The binder covered a largely hydrophobic surface of an Aspergillus NAD(P)-binding domain-containing protein, formed by a leucine-rich helical stretch, neighbouring strands and loops bearing aromatic and basic side chains.

Target sequence: MQQQPTVAFFGATGGCANACLALALQAGYHCSALARTPSKLHNLLQQLNVPESAIAKYLTVTEGDIYDHEAVQKTLYLDGRPVDLIVSGLGGKPRFEYGIKATLDNPTICQDGVRTILSAARSCPQKPRIVIISTTGLSDTRDVPLLMLPLYHWLLKVPHEDKKVMEKLVETEMQKPEEERAIDGYLMVRPSLLVNGDGDGLSKIKTGTDEKPAVGYYISRRDVGLWIFERIIHQASLTEGQYWGQKVSLTV

Starting minibinder sequence: ELKEMEKMFNLLEDDVFVPIVTFQYRYYKKREHHHGDYYKKLVKFLKRELKRFMKKHGTYFDIDF

Structure prediction before any mutation:
């Protein structure tokens, strides 16, 4: 009988992480989340039909932003014990000025956030594993459709550069001696262009590696959340799994 | 390939659709004589999608600037 992992969520109001959290709560997983506005998180979960009773029973929310080290540290614990898993969906909604290029309100939110998460996790007596919601367009091997290359290279450069630094920080952390590491392992989830909608379901989700990526135009935020929940939280042991240390492209 | 783009476009938020599709249109419009007729077909498709969006929302914006 496998013990259910406890999970901490960062970027929990982001569509991917929110979808994953909603599924985890409905399945009875004890979750911790950092939220700048807890009522916003609560409302988003209700919009995904998470029962109030499940939210009340299984979710602990710490109010704060990702720059508040104390709030981040508090989020990493449930009932006095470090969480087993972190799911981070940090990122900003891109802003566009007449189609010239994407900008962000905070162009370094992903890298700054993961620095804070790693700093806070370093003090945990048991080290969590981390799932980072990243993006396609970062691999040396082409992981986006040919017709989308100009978009990724020019329009999306700023948001993708932040996520590239975020990934590098996690990789560098894993190069440290084991006793100095803030985390026990990582998974980079690299979705194609994120869209709205109910999703196409688990059977339609294509996965690929950094060496042989799955290439496609889009994936819904709900499908990304579904994949993380089913493959990483619900159906997988935290000590066993094909995805740890991998950069997994996701598309439909 | 254009079918997959069309599916994506139908699912994008409006404030992501406009800049993405406008960028794609402008990029390929400048290069529409490359690769035989393929880019010309792509440009025609992208222009149609932008016009359809403008009609649906009762708005106009100049995609050729």

All structures and outcomes described here were computed, and none was tested experimentally. Residues numbered up to 65 belong to the binder, and higher numbers to the target. Each variant was compared with the parent sequence, the best design at that point.

## Positions 23, 39 and 42

With leucine in place of both Phe23 and Tyr39, and proline in place of Leu42, the variant was predicted to bind much more weakly. Phe23 had rested against the target's Pro150, Leu151, Trp154 and Leu155, whereas leucine reached only Pro150 and Trp154. Position 39 lay outside the interface. Pro42 still met Leu147, but proline lacks an amide hydrogen and may have destabilised the third helix.

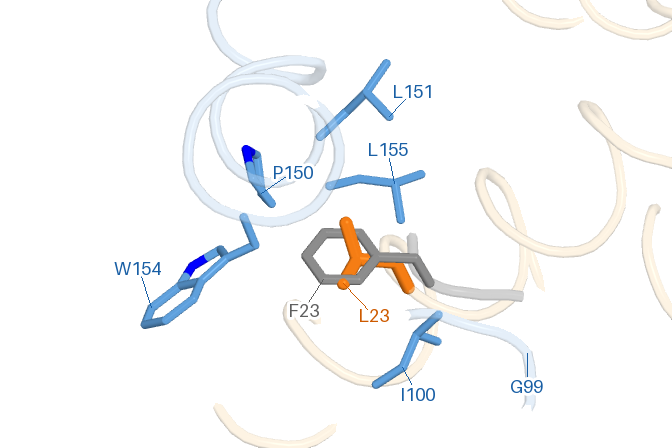
Leucine (orange) in place of Phe23 (gray), with target residues including Pro150 and Trp154 in blue. Each close-up shows one of several predicted models, with close polar atoms joined by dashes; the description keeps to bonds found in a majority of the models.

## Positions 1, 5 and 8

Tyrosine in place of each of Glu1, Met5 and Met8 gave a far poorer predicted binder. All three rings found contacts, but position 8 exchanged Tyr217 for Val195, and the binder's Lys7 and Leu12 lost their packing against Tyr218 and Val195, respectively. Rigid rings may have fitted less well than flexible methionines.

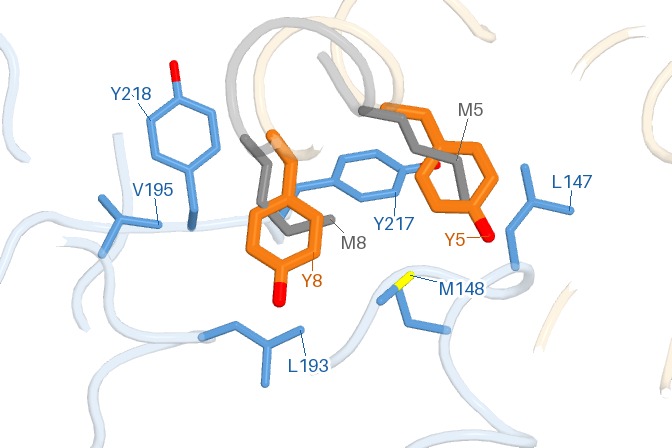
Tyrosines in place of Met5 and Met8, near the target's Met148, Tyr217 and Tyr218.

## Positions 15, 19, 20 and 24

A variant with glutamate in place of Asp15, glycine in place of Pro19, phenylalanine in place of Ile20 and methionine in place of Gln24 was expected to be a stronger binder, and became the parent sequence. The salt bridge from position 15 moved from Lys93 to Arg95, and Glu15 hydrogen-bonded to the Phe96 backbone. Phe20 kept isoleucine's contacts with Leu151 and Leu193 while adding Phe96, Leu155 and Leu156. Met24 traded a hydrogen bond to the Leu147 backbone for packing against Met148, and Gly19 largely withdrew from Phe96. Broader hydrophobic contact may have helped, although no replacement was tested alone.

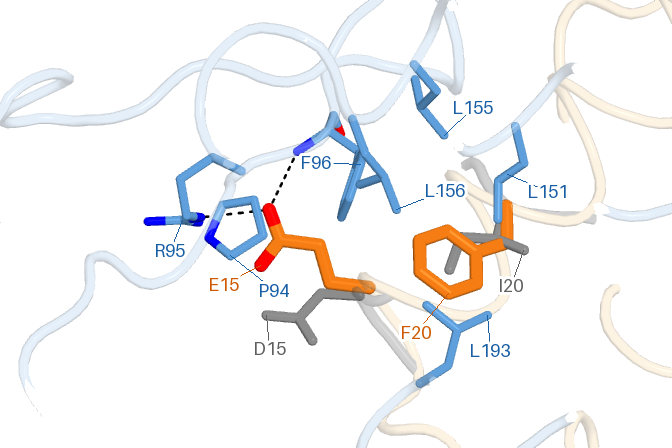
Phenylalanine in place of Ile20 and glutamate in place of Asp15, with the target's Arg95, Phe96 and Leu155.

## Positions 7, 8, 20 and 26

Tyrosine in place of Lys7, isoleucine in place of Met8, leucine in place of Phe20 and lysine in place of Arg26 made binding far less likely, by the model. No reliable arrangement of the complex emerged. Met8 had lain among Met148, Leu193, Tyr217 and Tyr218, where a branched side chain might have fitted poorly, but the cause remained unresolved.

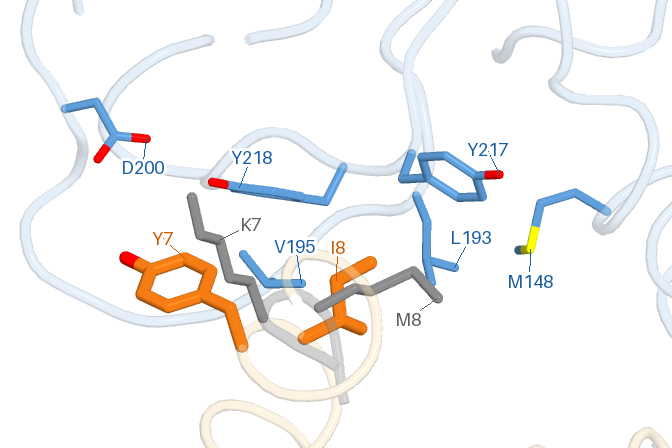
Isoleucine in place of Met8 and tyrosine in place of Lys7, near the target's Leu193, Tyr217 and Tyr218.

## Positions 1, 5 and 15

The variant carrying arginine in place of Glu1, tryptophan in place of Met5 and alanine in place of Glu15 was a much poorer predicted binder. Its placement on the target was uncertain. Alanine could not pair with Arg95, and tryptophan may have been too bulky for the site beside Leu147 and Tyr217.

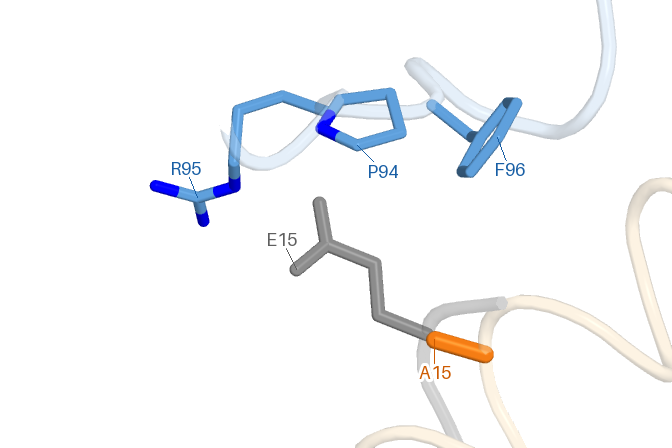
Alanine in place of Glu15, overlaid on the parent's pose beside the target's Pro94, Arg95 and Phe96.

## Positions 1, 12 and 27

With isoleucine in place of both Glu1 and Leu12, and tryptophan in place of Tyr27, the design was expected to be a weaker binder. Ile1 remained peripheral, Ile12 settled against Val195, and Trp27 met Pro150 as tyrosine had. These contacts did not explain the decline.

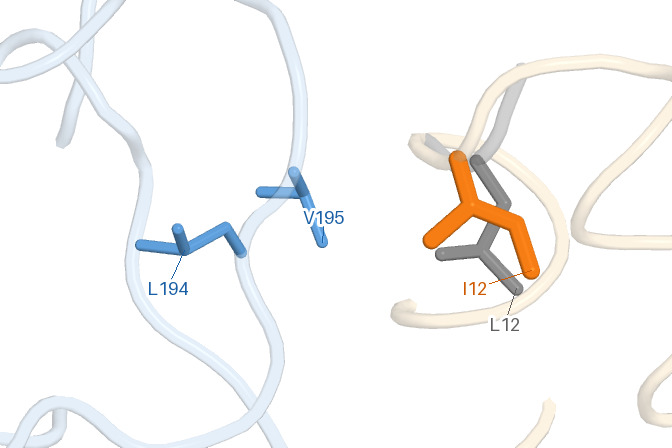
Isoleucine in place of Leu12, beside the target's Leu194 and Val195.

## Positions 20, 34, 38 and 59

Isoleucine in place of Phe20, glutamate in place of His34, leucine in place of Tyr38 and valine in place of Thr59 left predicted binding essentially unchanged. Ile20 reached only Leu151 and Leu193, position 38 left Leu147, and Glu15 lost its salt bridge to Arg95. Positions 34 and 59 made no lasting contact. The lost interactions thus appeared dispensable in this setting, but the parent sequence was retained.

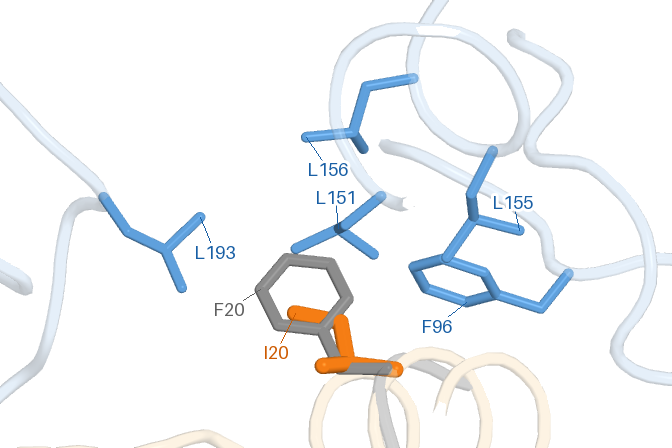
Isoleucine in place of Phe20, with the target's Phe96, Leu151 and Leu193.

## Positions 11, 12 and 23

Glutamate in place of Leu11, tyrosine in place of Leu12 and threonine in place of Phe23 produced a variant predicted to bind far more weakly. Of the helical residues that phenylalanine had covered, the small, polar threonine kept only Leu155. Position 11 lost Tyr218, and Glu13 lost its salt bridge to Arg221. A new hydrogen bond from Tyr12 to the Leu194 backbone apparently could not compensate.

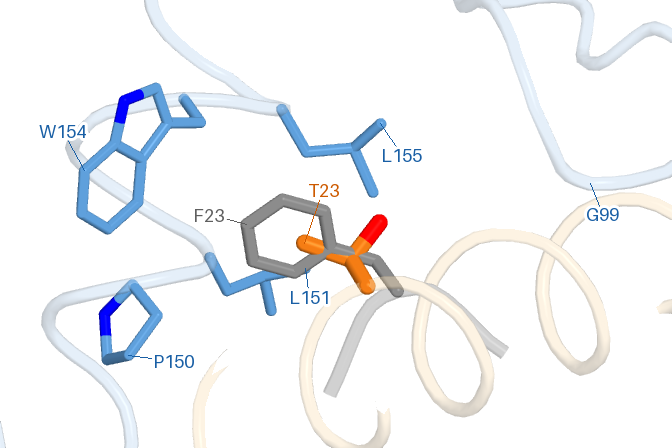
Threonine in place of Phe23, facing the target's Pro150, Trp154 and Leu155.

## Positions 1, 12 and 15

With aspartate in place of both Glu1 and Glu15, and methionine in place of Leu12, the variant was about as likely to bind as the parent sequence, by the model. Positions 1 and 12 still only grazed the target. The shorter Asp15 gave up the bonds to Arg95 and Phe96, again suggesting that the salt bridge was not essential.

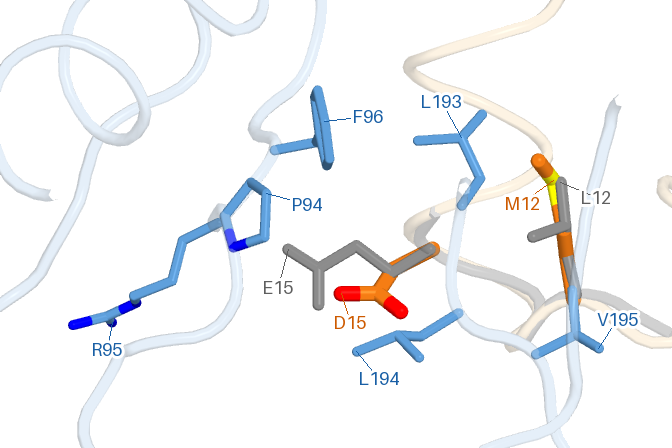
Aspartate in place of Glu15 and methionine in place of Leu12, near the target's Arg95, Phe96 and Val195.

## Positions 5, 11 and 13

Tyrosine in place of Met5, glutamine in place of Leu11 and leucine in place of Glu13 yielded a far poorer predicted binder. The complex could not be modelled with confidence. Leu11 and Glu13 had engaged Val195, Asn196, Tyr218 and Arg221, so this edge may have loosened. Alternatively, the ring at position 5 was responsible, since every variant with an aromatic residue there fared badly.

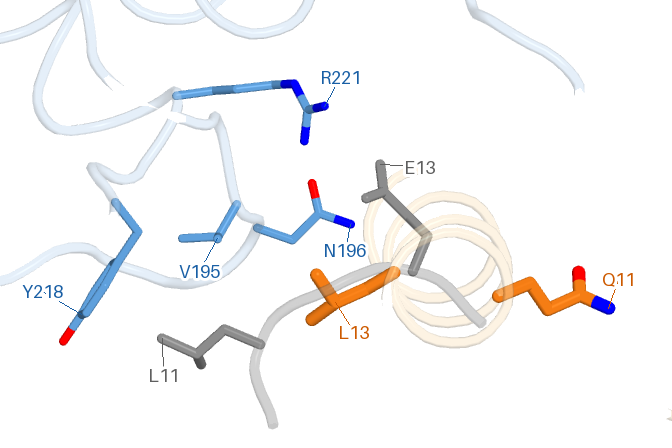
Glutamine in place of Leu11 and leucine in place of Glu13, overlaid on the parent's pose near the target's Asn196 and Arg221.

## Positions 11, 20 and 22

A variant with lysine in place of both Leu11 and Thr22, and isoleucine in place of Phe20, was predicted to bind about as tightly as the parent sequence. Lys11 preserved the packing against Val195 and Tyr218, presumably through its long aliphatic stem, and the main-chain hydrogen bond with Asn196. Ile20 again covered less surface, and Lys22 made no lasting contact.

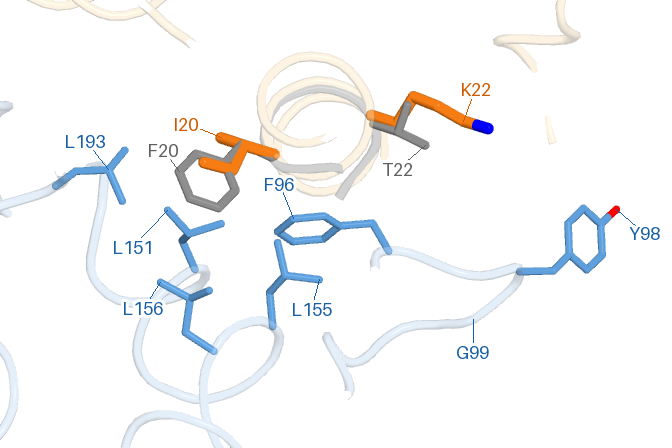
Isoleucine in place of Phe20 and lysine in place of Thr22, with the target's Gly99, Leu151 and Leu193.

## Positions 13, 20 and 22

Aspartate in place of Glu13, isoleucine in place of Phe20 and methionine in place of Thr22 gave a comparable predicted binder. Asp13 paired with Lys93 instead of Arg221 and hydrogen-bonded to Asn196, so either acid seemed able to find polar partners. Ile20 retained Leu151 and Leu193, while Met22 only brushed Tyr98 and Gly99.

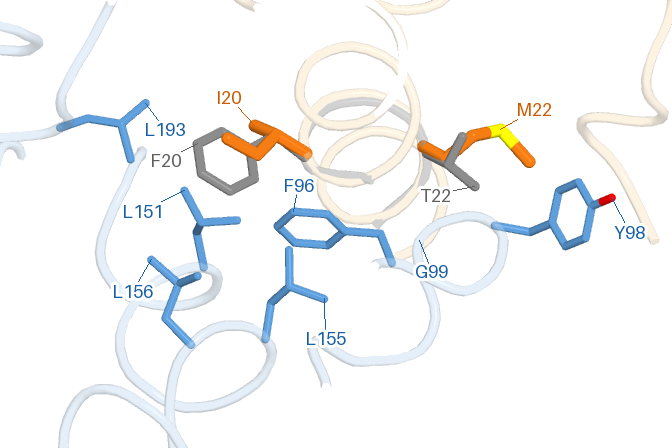
Isoleucine in place of Phe20 and methionine in place of Thr22, with the target's Tyr98, Leu151 and Leu193.

## Positions 7, 15, 20 and 38

With serine in place of Lys7, isoleucine in place of Glu15, valine in place of Phe20 and alanine in place of Tyr38, the design was much less likely to bind, by the model. It adopted no dependable binding geometry. Shortening the side chains that had met Tyr218, Leu151 and Leu147, while removing the acid beside Arg95, may have cost too much at once.

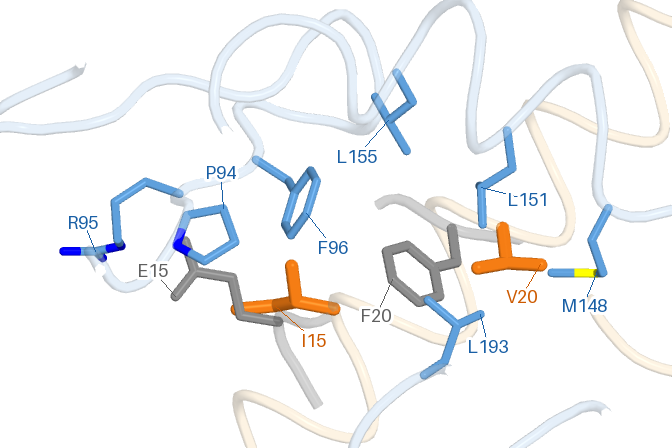
Valine in place of Phe20 and isoleucine in place of Glu15, overlaid on the parent's pose near the target's Arg95, Phe96 and Leu151.

## Positions 1, 16 and 22

The variant with aspartate in place of Glu1, threonine in place of Val16 and methionine in place of Thr22 was predicted to bind more tightly, and became the parent sequence. Position 1, previously marginal, hydrogen-bonded through its backbone to Tyr217, and Thr16 kept valine's contact with Phe96. Met22 and Val18 now packed against Tyr98, Arg26 bonded to that residue's backbone, and Phe23 reached Gly99. A closer fit to this target loop was a plausible cause. Asp1 and Met22 had each appeared earlier without a gain, pointing to Thr16 or to the combination.

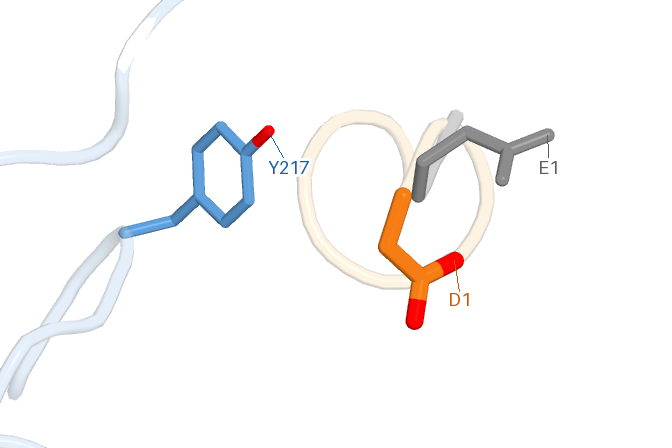
Aspartate in place of Glu1, beside the target's Tyr217.

## Positions 3, 13, 18 and 65

Glutamate in place of Lys3, aspartate in place of Glu13, leucine in place of Val18 and alanine in place of Phe65 made no appreciable difference to predicted binding. Positions 3 and 65 lay outside the interface. Asp13 and Leu18 touched Asn196 and Tyr98, respectively, more lightly than their predecessors, apparently at little cost. These replacements were not kept.

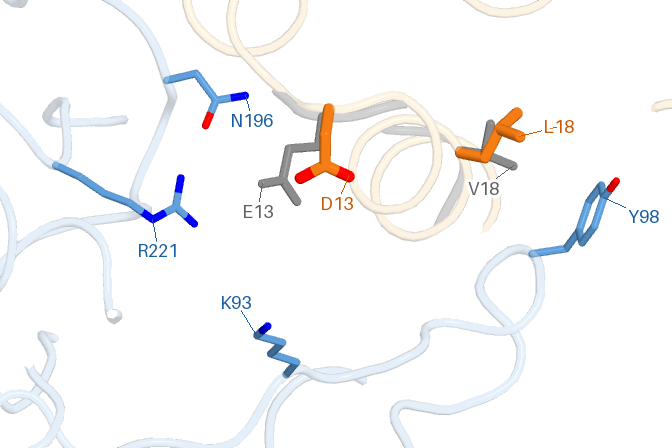
Aspartate in place of Glu13 and leucine in place of Val18, near the target's Tyr98 and Asn196.

## The resulting design

The best design, a better predicted binder than the starting sequence, carried Asp1, Glu15, Thr16, Gly19, Phe20, Met22 and Met24 as its replacements.

Final sequence: DLKEMEKMFNLLEDETFVGFVMFMYRYYKKREHHHGDYYKKLVKFLKRELKRFMKKHGTYFDIDF

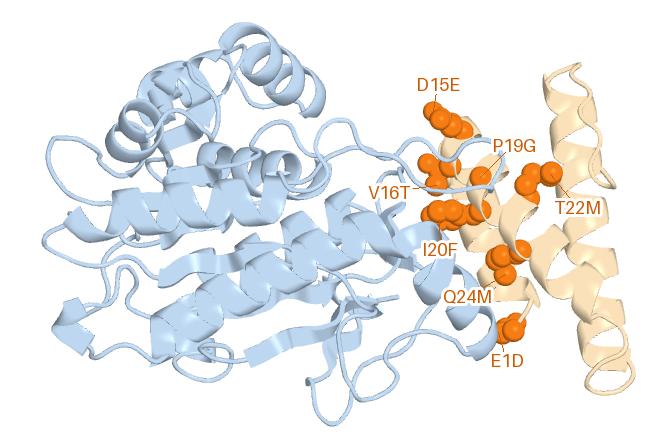
The final complex, with the target in pale blue, the binder in pale orange and the replaced side chains as orange spheres.

Because replacements were always made in groups, preferences at single positions remained inferences. The predictions favoured a hydrophobic centre, with phenylalanine at binder position 23 against the target's Pro150, Leu151, Trp154 and Leu155, and phenylalanine or isoleucine at 20 against Leu151 and Leu193. Along the first helix, they favoured flexible methionines at 5 and 8 and a side chain with aliphatic reach, leucine or lysine, at 11. At the rim, they favoured acids of either length at 13 and 15, and Thr16 and Met22 against the loop bearing Phe96 and Tyr98, together with Asp1. They argued against aromatic rings at 5 and 8, smaller side chains at 23, nonpolar residues at 13 and 15, and proline at 42 in the third helix.